# Antibody binding at the CES101 lectin domain

A tyrosine flanked by phenylalanine and leucine marked the central loop of this site on the bulb-type lectin domain of CES101, an Arabidopsis thaliana G-type lectin S-receptor-like serine/threonine-protein kinase. The binder was an antibody Fv. All structures and effects on binding were computed predictions, not laboratory measurements.

Target sequence: TDTLLQGQYLKDGQELVSAFNIFKLKFFNFENSSNWYLGIWYNNFYLSGAVWIANRNNPVLGRSGSLTVDSLGRLRILRGASSLLELSSTETTGNTTLKLLDSGNLQLQEMDSDGSMKRTL

Starting design: VH: QVQLQQWGAGLLKPSETLSLTCAVYGGSLSGFLDSWIRQPPGKGLEWIGEILNGGGSNYNPSLKSRVTMSVDTSKNQFSLKVSSVTAADTAVYFCARFDLRTMTSIVWGKGTTVTVSS VL: QSVLTQPPSASGTPGQRVSISCSGSSSNLGGAGVWWYQQLPGTAPKLLIFANNKRPSGVPDRFSGSKSGTSASLAISGLRSEDEADYYCAAYDILELARVFGTGTKVTVL

Here is the predicted structure of the unmutated complex.
């Protein structure tokens, strides 16, 4: 799936995958390291490479990391139950979803009541 | 079969701008990653950068202040510019395309020799 | 600036096994894995090994790869005269968001 709905969690070991399977969003670590990072990677056997790392300077220690859109529509990386890093600067009043695009962009969208996109944040 | 043809000026003077173009024949029309790699005479390969169709670019940190890449989707072509060249930019320049949708291996051009006079 | 280090040369006689080392760092070999390319004289590089130890279709199984930590190795068993070429390891450096090639190894078949 390419979408994280408000109140859902993307946990260690889970992925978002863009619509045409070009990119994946996942937590990863360096071999034998306890430092974990959230990144957008090419989704391909023949090509490895990250195009973005969310928490370059704020690694999650161990496998307790998660990504969520909270009740105020804020995109956050958590360590266990605690907020580690806020990735968005605006709050929303509507339904807010996170979508991974085939361009490699990670887009936070506020949705109308009929499920259509209201605006891009 | 996907084939790449590349061209551009082969002899430059210092301070000029290197400009190379690569045309792609066959293959997918979208969802590709285009790259430039160079090889100075008698030396190894150096990645210059890559550009995603419909996305962004990443460049070799040691070159990025002088490098731009672009894609012309209507012609199925991509280009490299390197500004302010010196003799250190003398190399064979390869273009390459990776098709992200078909999970096929990378396809390389045959190379273009660029010489910057000293 | 990331660098992958390889021996400049290696040699063997037909039928022997030749190994090429590749040394990097935690942010490249330690994170994203290793790729290997073969470059025959006067030609563009050809992908030989991807994702540490996997072979594309058409690459003989006498080519094999391995990686441990920040070190990787390419092995050529049953060495043949057509294996005389330059070999490059490659990796993605996750901190620099950049691709890096090894210094290259010229394999000579004696």
């Amino acid at each position: 799936t390419d979408t994280l709905l408000q109140g859902q969690y993307l946990k260690d070991g889970q992925e978002l995958v863009s619509a045409f399977n070009i990119f994946k969003l996942k937590f990863f670590n360096f071999e034998n390291s306890s430092n974990w990072y959230l990144g957008i990677w090419y989704n391909n056997f023949y090509l490895s490479g990250a195009v973005w790392i969310a928490n370059r300077n704020n690694p999650v220690l161990g496998r307790s990391g998660s990504l969520t859109v909270d009740s105020l529509g804020r995109l956050r990386i958590l360590r266990g139950a605690s907020s580690l890093l806020e990735l968005s600067s605006t709050e929303t009043t509507g339904n807010t979803t996170l979508k991974l695009l085939d361009s490699g962009n990670l887009q936070l969208q506020e949705m109308d009541s009929d499920g259509s996109m209201k605006r891009t944040l | 079969q996907v084939q790449l043809q590349q061209w551009g000026a082969g002899l430059l003077k210092p301070s000029e701008t290197l400009s190379l173009t690569c045309a792609v024949y066959g293959g997918s029309l979208s969802g590709f990653l285009d790259s430039w790699i160079r090889q100075p005479p008698g030396k190894g390969l150096e990645w210059i950068g890559e550009i995603l169709n419909g996305g962004g670019s990443n460049y070799n940190p040691s070159l990025k202040s002088r490098v731009t890449m672009s894609v012309d989707t209507s012609k199925n072509q991509f280009s490299l510019k390197v500004s302010s060249v010196t003799a250190a930019d003398t190399a064979v320049y390869f273009c390459a395309r990776f098709d992200l949708r078909t999970m096929t291996s990378i396809v390389w051009g045959k190379g273009t020799t660029v010489t910057v006079s000293s | 600036q990331s660098v992958l280090t390889q021996p400049p040369s290696a040699s063997g006689t037909p039928g022997q096994r030749v190994s090429i080392s590749c040394s990097g760092s935690s942010s490249n070999l330690g994170g994203a894995g290793v790729w290997w390319y073969q470059q025959l004289p006067g030609t563009a590089p050809k992908l030989l090994i991807f994702a540490n130890n996997k072979r594309p279709s058409g690459v003989p199984d006498r080519f094999s790869g391995s990686k441990s930590g920040t070190s990787a190795s390419l092995a050529i068993s049953g060495l043949r005269s057509e294996d005389e070429a330059d070999y490059y390891c490659a990796a993605y450096d996750i901190l620099e968001l950049a691709r890096v090639f090894g210094t290259g190894t010229k394999v000579t078949v004696l």

Numbering ran sequentially along each chain. Each candidate was built on and compared with the reference, the best design up to that point.

## The light chain and the central loop

Light-chain A32T in CDR-L1 was expected to leave binding about as it was. Threonine lay against target W41, as alanine had, and added a backbone hydrogen bond to target S48. Nearby, light-chain I94 lost contact with W41, perhaps offsetting the gain. The swap was not kept.

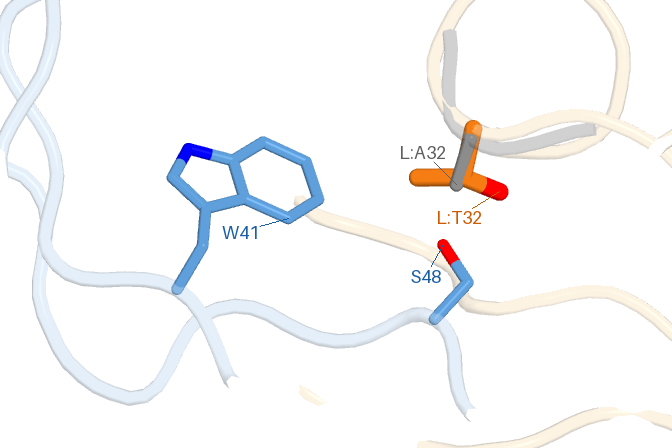
Light-chain A32T beside target W41 and S48, with the old side chain gray, the new one orange and target residues blue. In every panel, a dashed line is a polar contact in that particular model; some don't hold up in repeat predictions, and the text doesn't count them.

Taken on its own, light-chain R99V in CDR-L3 appeared to disfavor predicted binding strongly. Arginine had rested on target L47 and hydrogen-bonded to the S48 backbone, whereas the short, nonpolar valine made no lasting contact. New heavy-chain hydrogen bonds apparently could not replace this hold on the loop, and arginine stayed.

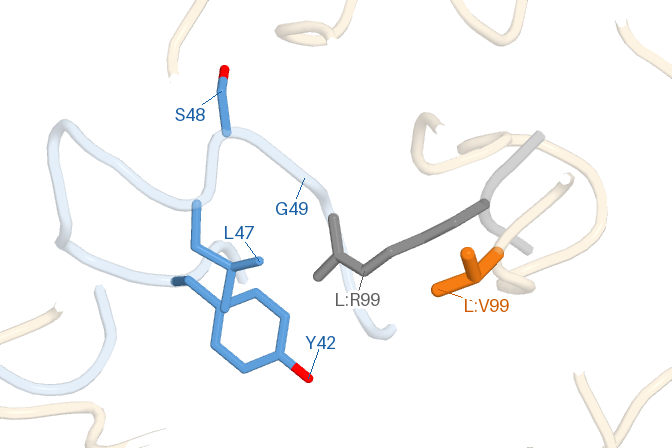
Light-chain R99V with target Y42, L47, S48 and G49.

With light-chain L95M in CDR-L3, modelled binding rose slightly. Leucine had only grazed target R56, while methionine made a backbone hydrogen bond to it and reached target F30. Its flexible, unbranched side chain probably fitted the aromatic ring more easily. This candidate became the reference.

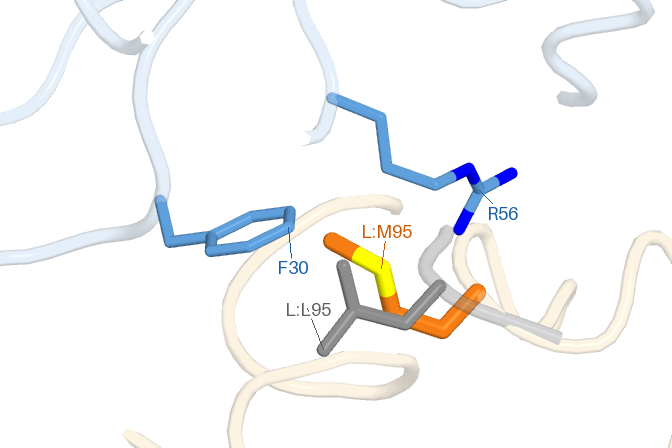
Light-chain L95M with target F30 and R56.

The candidate carrying heavy-chain D99Y in CDR-H3 roughly matched the reference in predicted binding. Both residues merely brushed target N44, so the ring seemed to have little to engage. Contact with target Y46 passed from heavy-chain S105 to M103, and the swap was dropped.

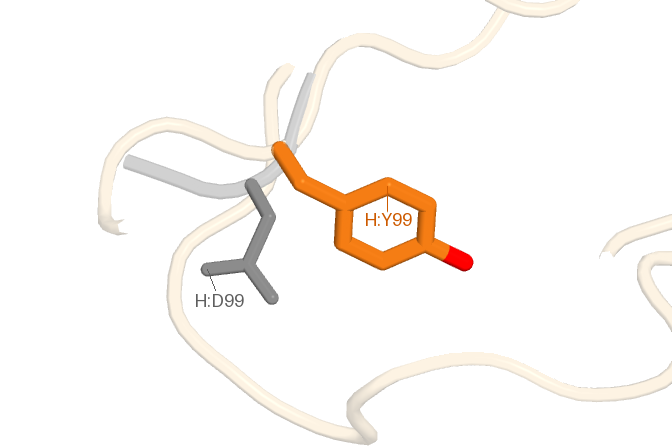
Heavy-chain D99Y, with no target residue near enough to be drawn.

Light-chain K54Q in CDR-L2 and Y92F in CDR-L3 together made for a better predicted binder. Phenylalanine stayed against target G49 and A50 but gave up tyrosine's contact with S48 and its hydrogen bond to the A50 backbone. Light-chain L97 also settled against A50, while position 54 had no stable contact before or after. Better nonpolar packing or removal of the lysine's charge could have helped, and both swaps entered the reference.

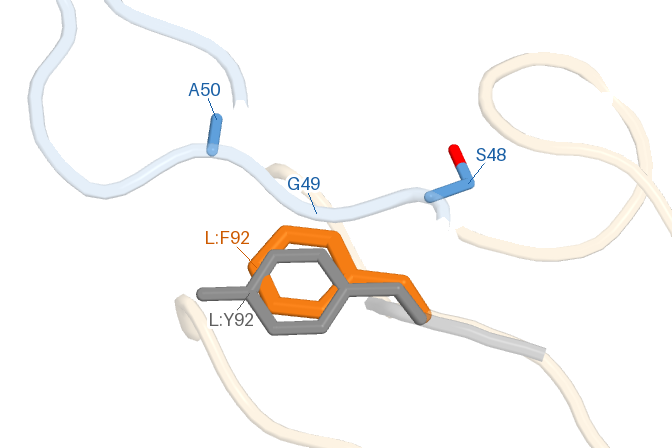
Light-chain Y92F with target S48, G49 and A50.

## The heavy-chain flank and its neighbors

According to the prediction, heavy-chain G56N in CDR-H2 with light-chain A51G in CDR-L2 likely had little effect on binding. Heavy-chain position 56 traded a glancing contact with target S103 for one with N105, and light-chain position 51 remained disengaged. Neither swap was kept.

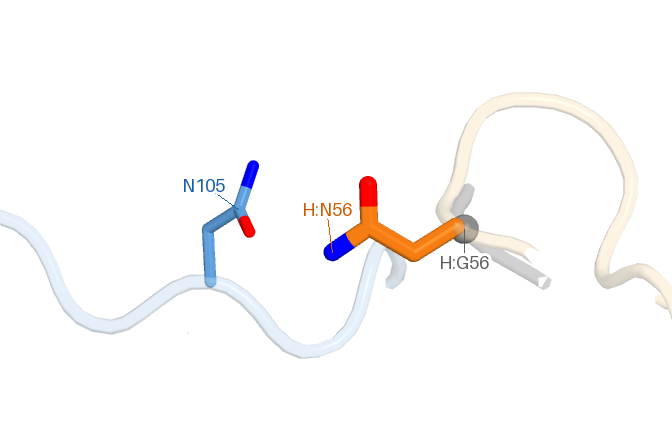
Heavy-chain G56N beside target N105.

Heavy-chain G31V, R101F and T104F with light-chain F92Q were expected to leave binding much the same. On the heavy chain, V31 in CDR-H1 met target I22 and F104 in CDR-H3 met target Y46, but F101 held target F20 more loosely than arginine had. Light-chain Q92 restored the hydrogen bond to the target A50 backbone, while CDR-L1 lost backbone bonds to target E31 and S48. Gains and losses may have cancelled, and the reference stood.

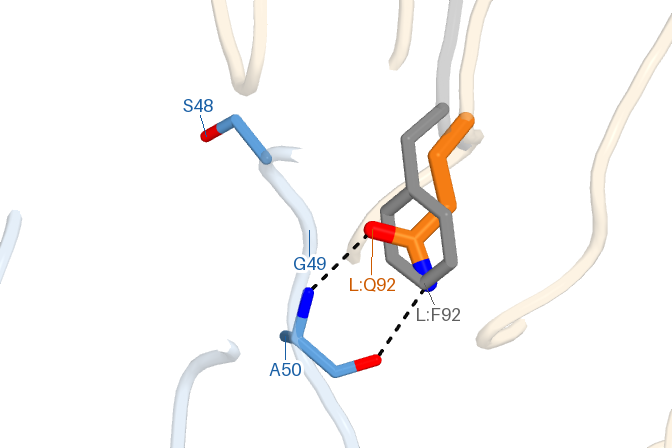
Light-chain F92Q with target S48, G49 and A50.

Taken together, heavy-chain L33F and M103Y with light-chain M95L appeared to disfavor modelled binding severely. In the reference, heavy-chain L33 in CDR-H1 had touched target Y42 and L47, heavy-chain M103 had touched target F45, and light-chain M95 had engaged target F30 and R56. The candidate could not be placed reliably on the target, so no new contacts explained the result. Undoing the small gain at position 95 seemed insufficient, which hinted at crowding by one or both new rings. All three swaps were discarded.

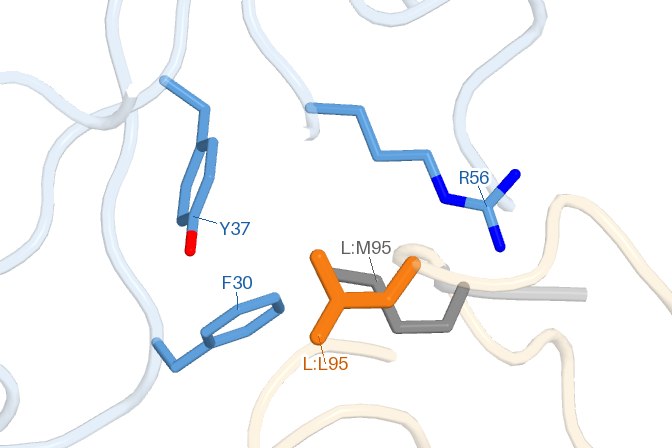
Light-chain M95L with target F30, Y37 and R56.

Given heavy-chain L52N in CDR-H2, computed binding stayed about level. Leucine's packing against target F23 and S103 gave way to a hydrogen bond from the asparagine to target Y42. Across the site, light-chain K67 lost its salt bridge to target E31. The exchange looked even and was not adopted.

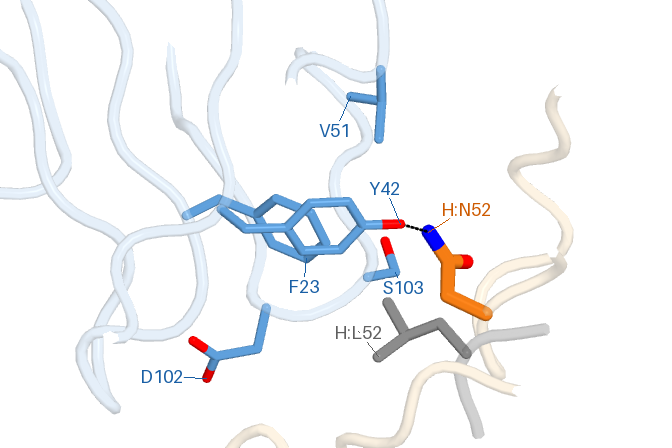
Heavy-chain L52N with target F23, Y42 and S103.

The candidate with heavy-chain G56N and R101Y and light-chain Q54V underperformed the reference in predicted binding. Heavy-chain N56 bonded to the target S103 backbone, heavy-chain Y101 lay on target I22 instead of F20, and light-chain V54 reached target F45. However, heavy-chain L100 left target Y42 and light-chain A32 lost its backbone bond to target S48. Gains at the rim may have cost contacts nearer the center, and the swaps were set aside.

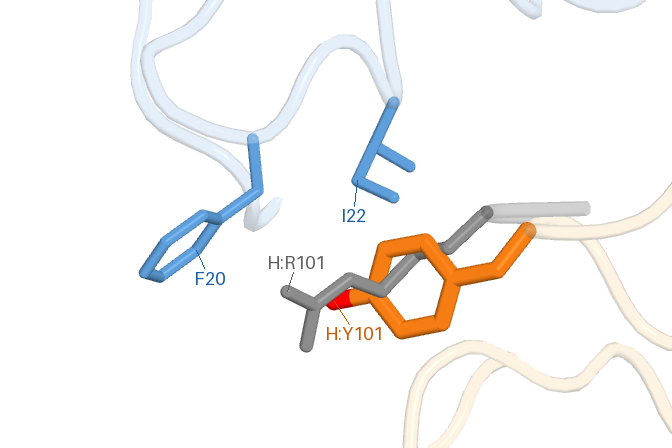
Heavy-chain R101Y with target F20 and I22.

## The aromatic patches on either side

Heavy-chain G31F and L52N with light-chain G33K and I94V made for a better modelled binder. Where glycine had only skimmed target I22, heavy-chain F31 covered target F20, I22 and D102, a largely hydrophobic patch suited to a ring. Heavy-chain N52 again bonded to target Y42. Light-chain K33, at a previously idle CDR-L1 position, hydrogen-bonded to the target F45 backbone and through its own backbone to S48. Light-chain V94 retained target F28, F30 and W41, leaving I53 to light-chain L97.

Because L52N alone had been neutral, the gain probably required at least one of the other swaps, but none was isolated. All four passed into the reference.

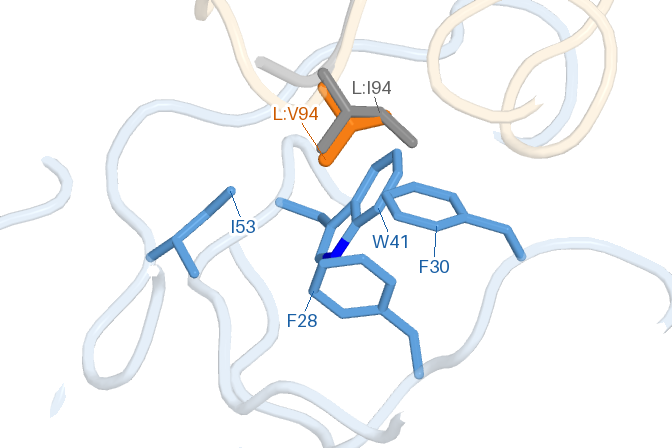
Light-chain I94V with target F28, F30, W41 and I53.

By the model's account, heavy-chain M103P in CDR-H3 likely made little difference to binding. Proline kept methionine's contact with target Y46 and lost the one with N44, which gained a backbone hydrogen bond from heavy-chain T102 instead. The loop seemed to tolerate the stiffer residue, but methionine stayed.

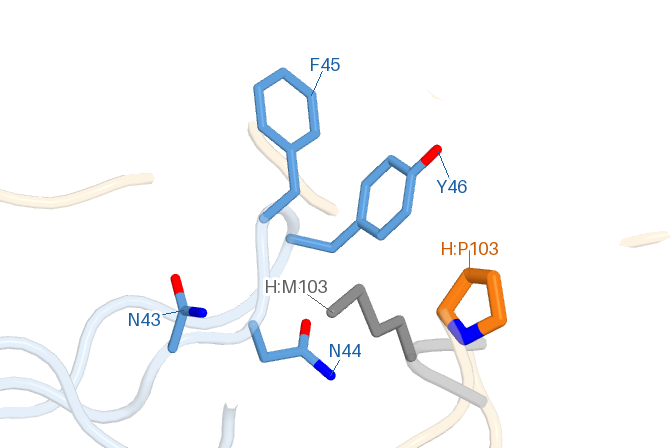
Heavy-chain M103P with target N44, F45 and Y46.

Heavy-chain N53H and I106G with light-chain G31I were expected to improve binding slightly. In CDR-H2, histidine leaned on target F23 and hydrogen-bonded to the D102 backbone, where asparagine had made no steady contact. In CDR-L1, isoleucine lay against target F28, F30 and W41, an aromatic cluster that glycine had hardly reached. Heavy-chain position 106 stayed off the target. Either newly filled site could have contributed, and the candidate became the reference.

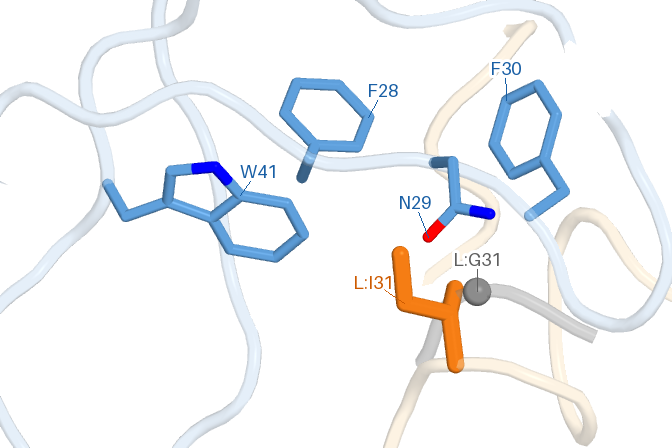
Light-chain G31I with target F28, F30 and W41.

## Around target Y42 and the adjoining loop

On its own, light-chain R99W appeared to disfavor predicted binding slightly. Tryptophan preserved the contact with target L47 but not the hydrogen bond to the S48 backbone. Set beside the large loss with valine in an earlier background, this suggested that reaching L47 mattered most and that the bond added something further. Arginine was retained.

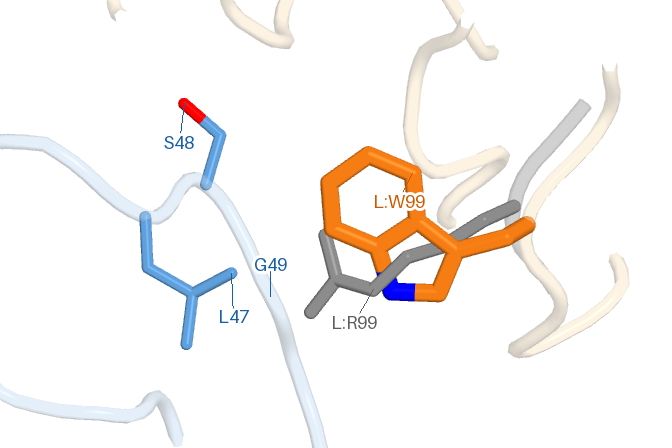
Light-chain R99W with target L47, S48 and G49.

With heavy-chain L33M and N52G, computed binding dropped. Methionine kept leucine's contact with target Y42 and added L47, but glycine lost both the packing and the hydrogen bond that asparagine had offered Y42. Neighboring heavy-chain H53 also came off target F23. Emptying position 52 was a plausible cause, though it was not tested alone, and neither swap was kept.

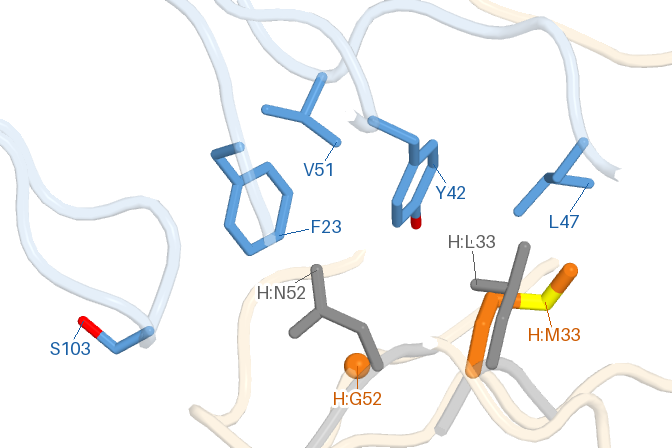
Heavy-chain L33M and N52G with target F23, Y42 and L47.

The candidate bearing heavy-chain D34W in CDR-H1 and light-chain A51G fell far short of the reference in modelled binding. Glycine gave up alanine's contact with target Y46. Heavy-chain position 34 had no stable target contact in either form, yet heavy-chain F31 lost target F20 and D102, and heavy-chain H53 lost target F23. The bulky tryptophan may have displaced these loops. A51G had been tolerated earlier, but before that alanine touched Y46, so it could also have contributed. The reference stood.

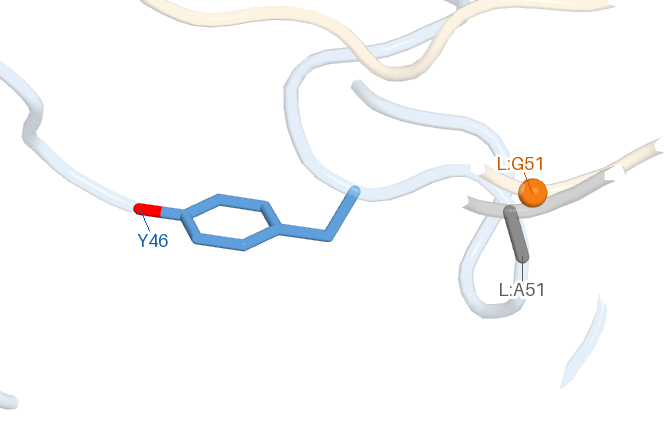
Light-chain A51G beside target Y46.

Heavy-chain L33I with light-chain I31A made for an essentially unchanged binder in the prediction. Heavy-chain I33 met target Y42 as leucine had. Light-chain A31 kept target F30 but lost F28 and W41, perhaps offset by light-chain S26 reaching F30 and light-chain G30 bonding to the target E31 backbone. These swaps were not carried forward.

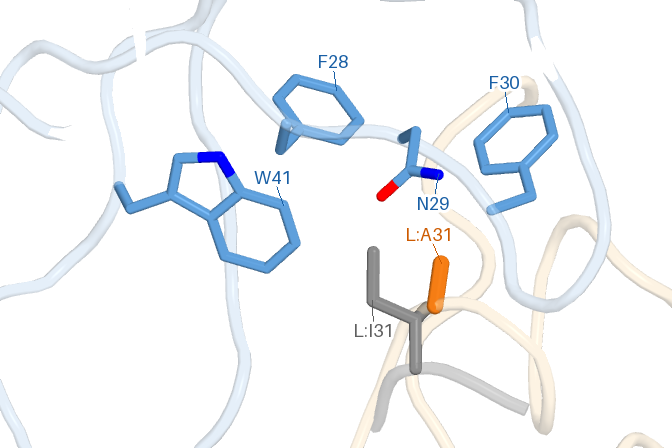
Light-chain I31A with target F28, F30 and W41.

## The whole interface

The best design carried heavy-chain G31F, L52N, N53H and I106G, and light-chain G31I, G33K, K54Q, Y92F, I94V and L95M. It was predicted to bind far better than the starting design, with a confidently modelled interface.

Final design: VH: QVQLQQWGAGLLKPSETLSLTCAVYGGSLSFFLDSWIRQPPGKGLEWIGEINHGGGSNYNPSLKSRVTMSVDTSKNQFSLKVSSVTAADTAVYFCARFDLRTMTSGVWGKGTTVTVSS VL: QSVLTQPPSASGTPGQRVSISCSGSSSNLGIAKVWWYQQLPGTAPKLLIFANNQRPSGVPDRFSGSKSGTSASLAISGLRSEDEADYYCAAFDVMELARVFGTGTKVTVL

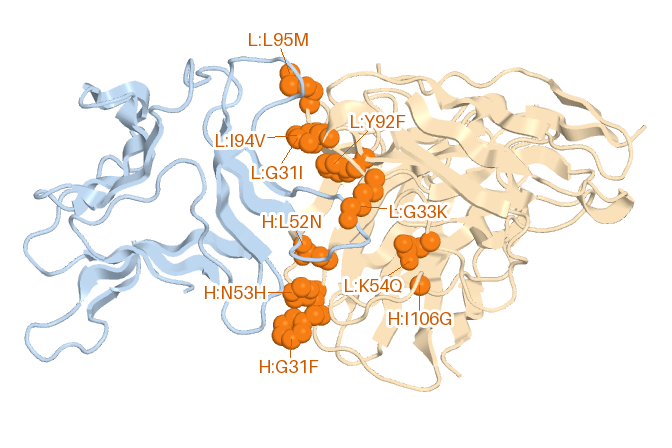
The final complex, with the target pale blue, the binder pale orange and side chains that differ from the start as orange spheres.

The predictions favored a hold on the target loop from N44 to A50, with many of the hydrogen bonds going to its backbone. Light-chain position 99 called for a long hydrogen-bond donor, and arginine was the best of those tried. Light-chain K33, W35 and F92 supported it, while light-chain F50 and A51 and heavy-chain M103 surrounded target Y46.

On one side, the favored designs met target F28, F30 and W41 with nonpolar side chains at light-chain positions 31, 94 and 95, with some freedom of size at 31. On the other, they placed rings at heavy-chain positions 31 and 53 against target F20, I22 and F23. Target Y42 was served by an aliphatic residue at heavy-chain position 33 and asparagine at 52, although leucine at 52 had done about as well.

The predictions most clearly argued against shortening light-chain R99 to valine. Combined swaps also cautioned, less specifically, against large aromatics at heavy-chain positions 33, 34 and 103, glycine at heavy-chain position 52, and added rim contacts that loosened the hold on target Y42 and S48.